Scientist: The target is transcription elongation factor GreA.

Target sequence: MLEEIRTKIEQEISKLMHELNVELPVRIKIAMEHGDLRENAEFKAAKERQAFVEARLDHLTTRMTELSKIDLSDLSYDRVGFGSRVKIHDVELEEDFNFTITAGDFIDLDAGQVSLESPIGRGLLGAKEGEDVTINLPAGKRLYKVLAVSTLPQQLED

Starting minibinder: SLSPAEIREIQALLKLVMMKRLKYSEADADRIIGGLSNQRHELAAAYMDQFRRRLAARLGVPDPAGVATREQIEAETEMFILFFVPQ

Colleague: All structures and binding effects here are computed, not measured.

Scientist: What does Y24I/E78M/M79E do? The binder's loop residue Y24 rests on target P138. In helix 4, E78 forms a salt bridge with target R142, and M79 lies against target F97.

Colleague: Computed binding goes down sharply. The binder can't be placed reliably, so its new contacts are unknown. Removing a charge pair and putting a carboxylate beside an aromatic ring could both be costly.

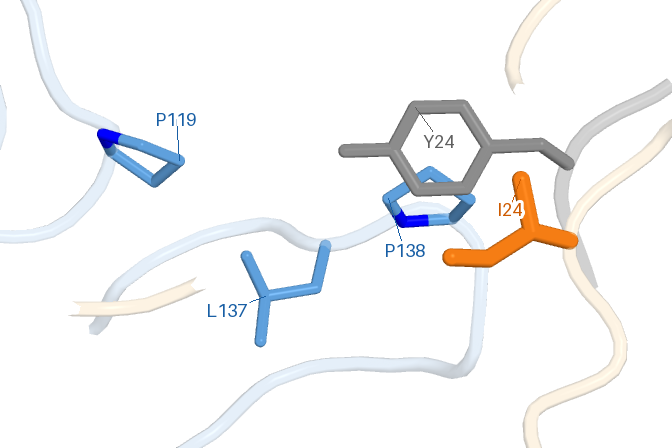
Binder Y24I near target P119, L137 and P138, with the old side chain gray, the new one orange and target residues blue. Only one of the repeated predictions is pictured each time, with dashes for its possible hydrogen bonds; the text goes by what most predictions agree on, which may be fewer bonds.

Scientist: And Y24M/R54M/P86Y, again from the start? Besides changing the partner of target P138, it replaces R54 in helix 3, which grazes target F97, and loop residue P86, which skims target S115, E117 and S118.

Colleague: Predicted binding is greatly reduced. No dependable arrangement emerges, and no single replacement can be blamed.

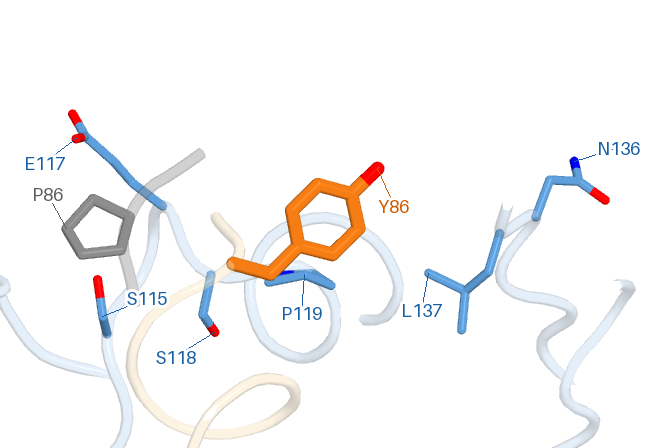
Binder P86Y, overlaid on the earlier pose, near target S115, E117 and S118.

Scientist: What about M79V/L82Y/Q87E? Binder M79 meets target F97. L82, in helix 4, nestles against target P119 and L137 and makes a backbone hydrogen bond with I120. Terminal Q87 touches target P119 and bonds to the E117 backbone.

Colleague: It is expected to hurt badly. V79 loses F97, Y82 keeps L137 and I120 but loses P119, and E87 keeps only P119. The binder shifts, breaking its salt bridges to target D110 and E95. Valine may be too short, or tyrosine too bulky.

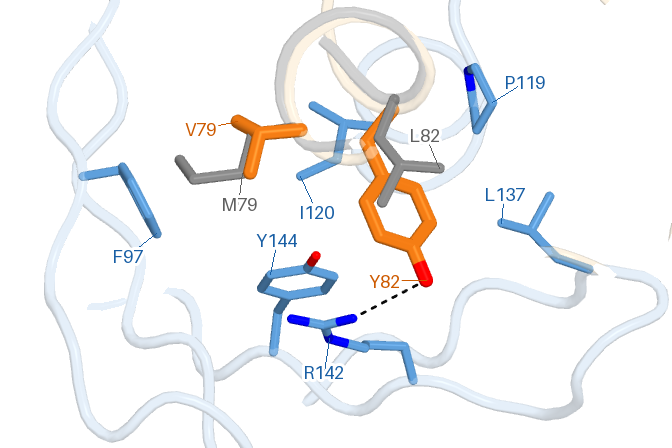
Binder L82Y and M79V with target F97, P119, I120 and L137.

Scientist: M79L/F84S/Q87D revisits two of those positions and adds F84 in helix 4, which sits against target L109 and V114.

Colleague: Computed binding goes down. L79 retains target F97, and D87 trades its backbone bond for a salt bridge with target R122. S84 makes only glancing contacts. Lost hydrophobic packing may contribute, but the effects aren't separated.

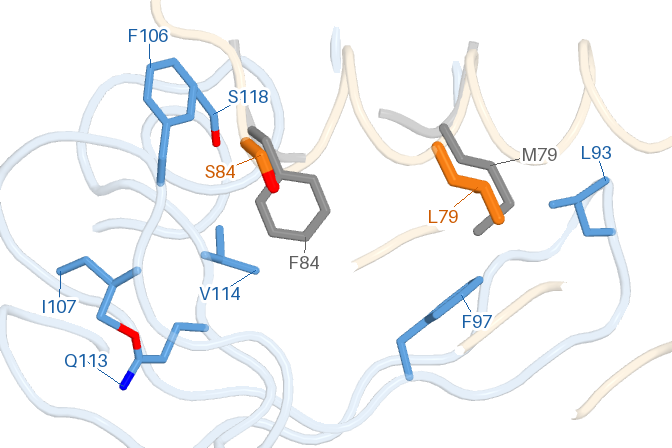
Binder F84S and M79L with target F97, F106 and V114.

Scientist: How does K23Y/E42W/P86Y fare? Loop residue K23 lies against target P138 and A139. E42, in helix 3, pairs with target R49 and touches F52, while P86 skims the surface around target E117.

Colleague: It is expected to reduce affinity greatly. The complex is too uncertain for contacts to explain why.

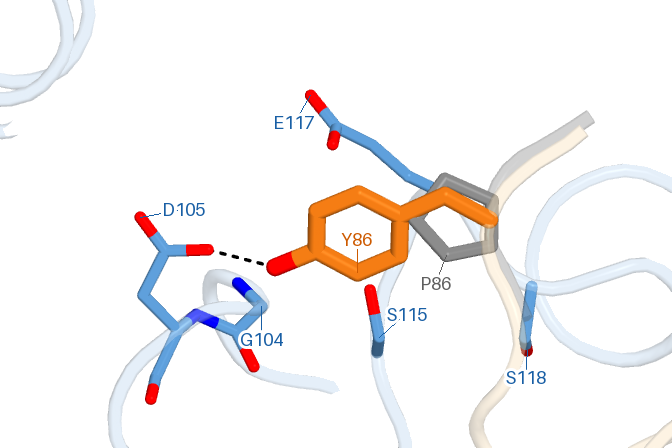
Binder P86Y near target D105, S115 and E117.

Scientist: And A5E, in helix 1, where the alanine has no lasting target contact?

Colleague: Predicted binding is essentially unchanged. The glutamate finds no partner either, and the starting design remains the current lead.

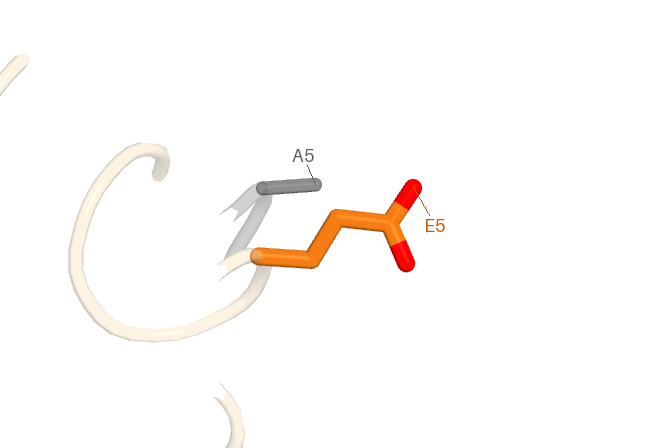
Binder A5E, with no target residue close enough to draw.

Scientist: What of R58Y/F84W/V85R? R58, in helix 3, pairs with target E95, F84 covers target L109 and V114, and loop residue V85 brushes target E117, S118 and P119.

Colleague: Computed binding goes down steeply, with no trustworthy placement of the binder. The larger side chains at 84 and 85 might crowd the interface, and tyrosine cannot replace the salt bridge.

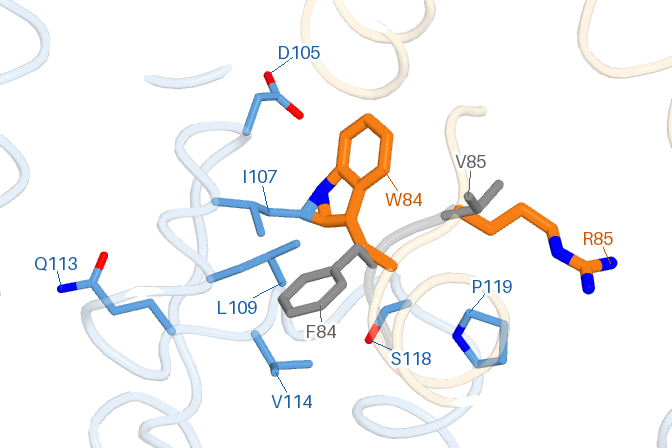
Binder V85R and F84W with target L109, V114, S118 and P119.

Scientist: What does F84T do alone, at that same contact with target L109 and V114?

Colleague: Predicted binding is improved, and this variant becomes the current lead. T84 only grazes target I107, S115 and S118, but helix 3 changes partners. Binder R40 bonds to the backbone of target G104, and L43 meets target I107 and L109. Binder E42, Q50 and R53 lose target F52, L109 and D110, respectively. The gain may come from this rearrangement more than from threonine's own contacts.

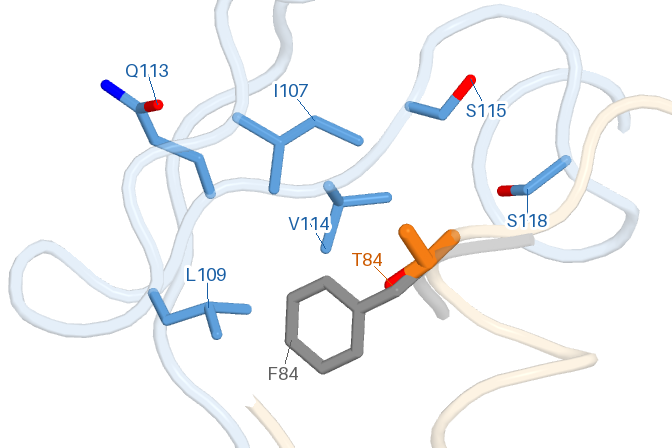
Binder F84T with target I107, L109, V114 and S115.

Scientist: From there, what about N38D/H41F/T84F? N38 and H41, in helix 3, have no stable target contacts, and T84 has just those light ones.

Colleague: Computed binding goes up greatly, making this the current lead. D38 and F41 have no regular target partner. The restored F84 covers target I107, L109 and V114, while binder R40 gains target I107 and Q50 regains L109. Only N38D/H41F now differs from the start, so one or both probably act indirectly, perhaps by letting helix 3 keep its new contacts alongside the phenylalanine.

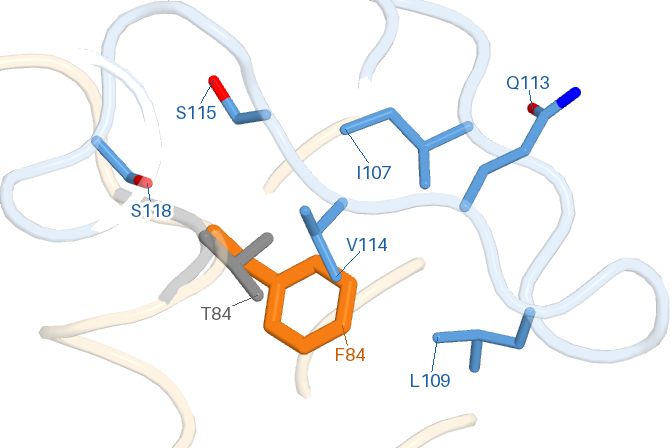
Binder T84F, with the old binder overlaid on the new pose, near target I107, L109 and V114.

Scientist: And F83E? This helix 4 ring sits among target I88, F97, F99, V114 and I120, and its backbone bonds to target S115 and S118.

Colleague: Predicted binding is severely reduced. E83 keeps the hydrogen bonds but loses I88, F97 and I120, and binder R40, Q50 and F84 also lose packing. Burying a charge in a hydrophobic pocket is the likely cost, since the carboxylate must give up its surrounding water.

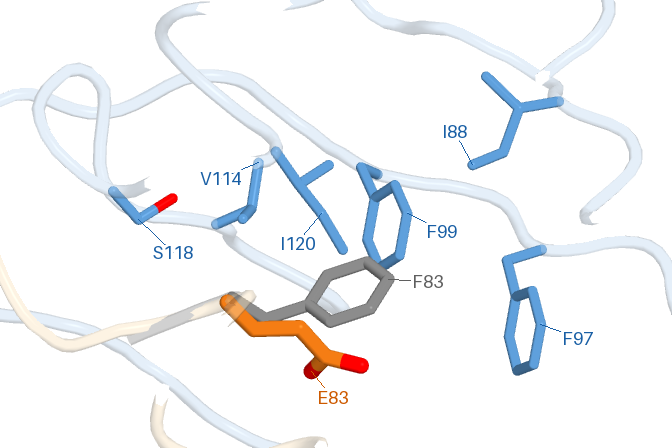
Binder F83E among target I88, F97, F99, V114 and I120.

Scientist: What about K23G, in the loop against target P138 and A139?

Colleague: Computed binding stays about level, so the current lead keeps lysine. Glycine hardly reaches either residue, suggesting that the lysine's packing contributes little.

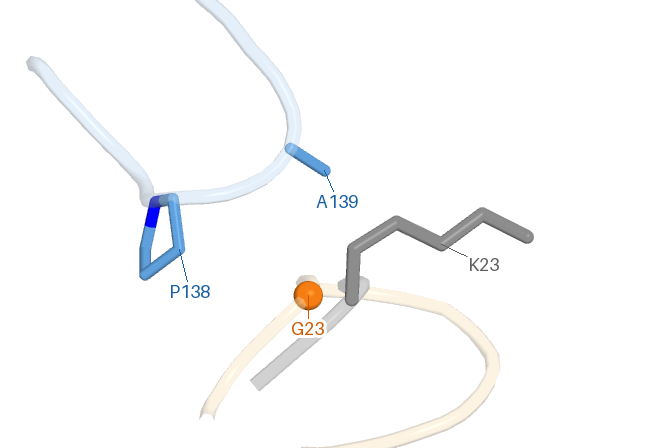
Binder K23G beside target P138 and A139.

Scientist: How about G34M/E78W/V85T? G34, in helix 2, has no regular partner, E78 pairs with target R142, and V85 brushes target E117 through P119.

Colleague: It is expected to hurt considerably. M34 finds no partner and T85 brushes the same residues. W78 lies against R142 without a salt bridge, and binder R40 loses target I107. The missing charge pair is a plausible cause, though it isn't isolated.

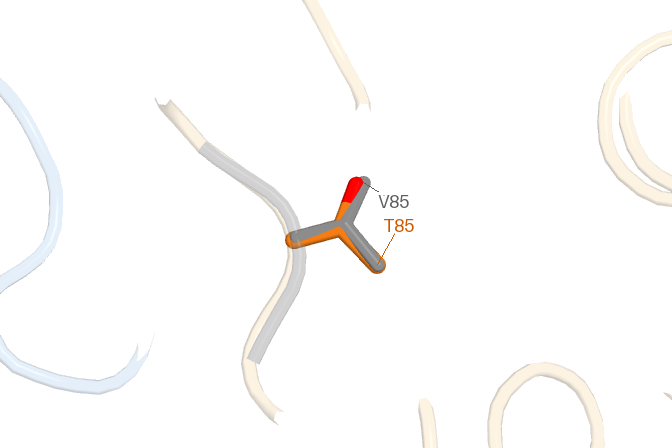
Binder V85T, with no target residue near enough to draw.

Scientist: And I33V, in helix 2, at a position without lasting target contact?

Colleague: Predicted binding is about the same. Valine also stays off the target, which probably explains it, and the replacement isn't kept.

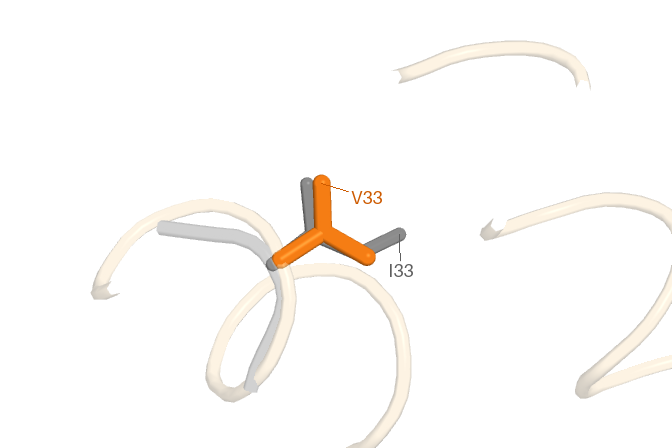
Binder I33V, with the old binder overlaid on the new pose and no target residue in drawing range.

Scientist: R70E reverses a charge in helix 4, where the arginine has no consistent target partner.

Colleague: Computed binding hardly moves. Glutamate has no partner either, so charge here seems unimportant. The current lead stands.

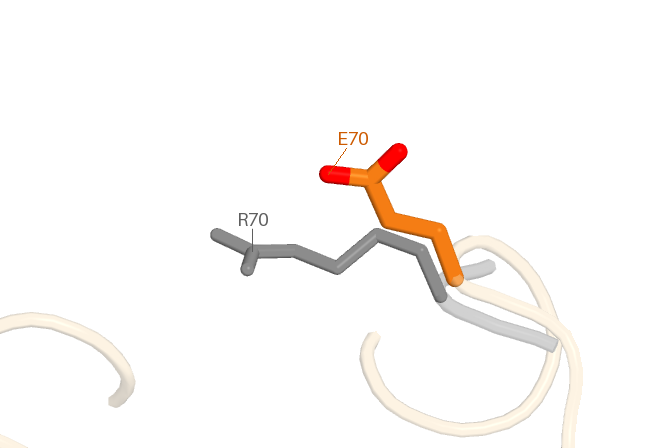
Binder R70E, with no target residue close enough to show.

Scientist: What does L43N/A46L/P86D do? In helix 3, L43 rests on target I107 and L109, and A46 grazes L109. P86 skims target R63, S115, E117 and S118.

Colleague: It is expected to reduce affinity sharply. L46 gains packing against L109, but N43 nearly loses touch, and binder R40 and Y47 lose target I107 and L109, respectively. D86 bonds to target S115 and contacts E117, yet sits near the like charge of target D105. Weaker hydrophobic coverage and repulsion may both contribute.

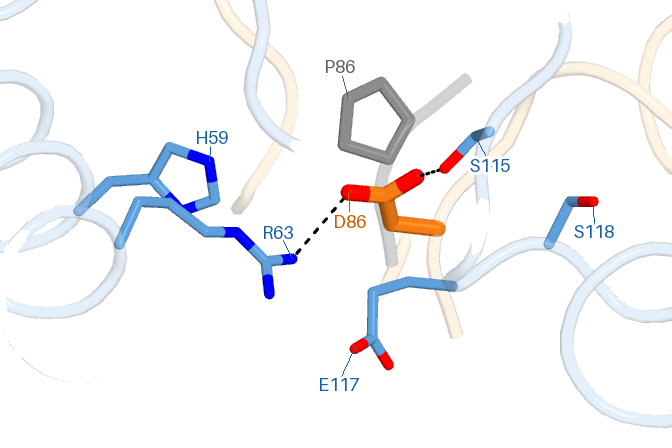
Binder P86D with target R63, S115, E117 and S118.

Scientist: And Y24V, where the loop's tyrosine rests on target P138?

Colleague: Predicted binding is greatly reduced. Valine scarcely reaches P138. Aromatic rings stack well on proline, and a short branched side chain probably can't supply that face. This fits the variants containing Y24I and Y24M, though they had other replacements too.

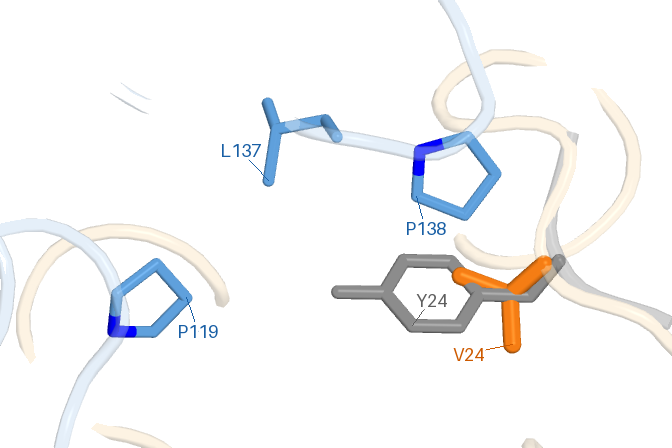
Binder Y24V near target P119, L137 and P138.

Scientist: Which design comes out best overall?

Colleague: The one carrying N38D/H41F, with F84 restored. Its predicted binding is greatly improved over the start, and its interface is modelled with confidence.

Final sequence: SLSPAEIREIQALLKLVMMKRLKYSEADADRIIGGLSDQRFELAAAYMDQFRRRLAARLGVPDPAGVATREQIEAETEMFILFFVPQ

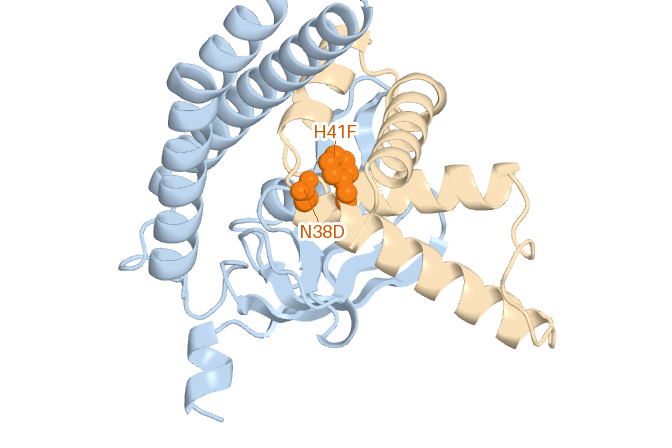
The final complex, with the target pale blue, the binder pale orange and the N38D/H41F side chains as orange spheres.

Scientist: So what does GreA want from a binder?

Colleague: The predictions favor a hydrophobic center, with binder F83 in the pocket formed by target I88, F97, F99, V114 and I120, and the ring of Y24 against target P138. Single replacements support both. With less direct evidence, they favor L82 against target P119 and L137, a nonpolar residue at 79 that reaches target F97, and an acid at 78 facing target R142.

They also favor covering target I107 and L109 with binder L43 and F84, helped by R40, Y47 and Q50. Position 84 depends on context, since threonine is expected to help in the starting design. Positions without direct contact, such as 38 and 41, may matter too.

The predictions argue against a negative charge at 83 or a small side chain at 24 and, more tentatively, against a polar residue at 43, an acid near target D105, or extra bulk at 82 and 84 through 86.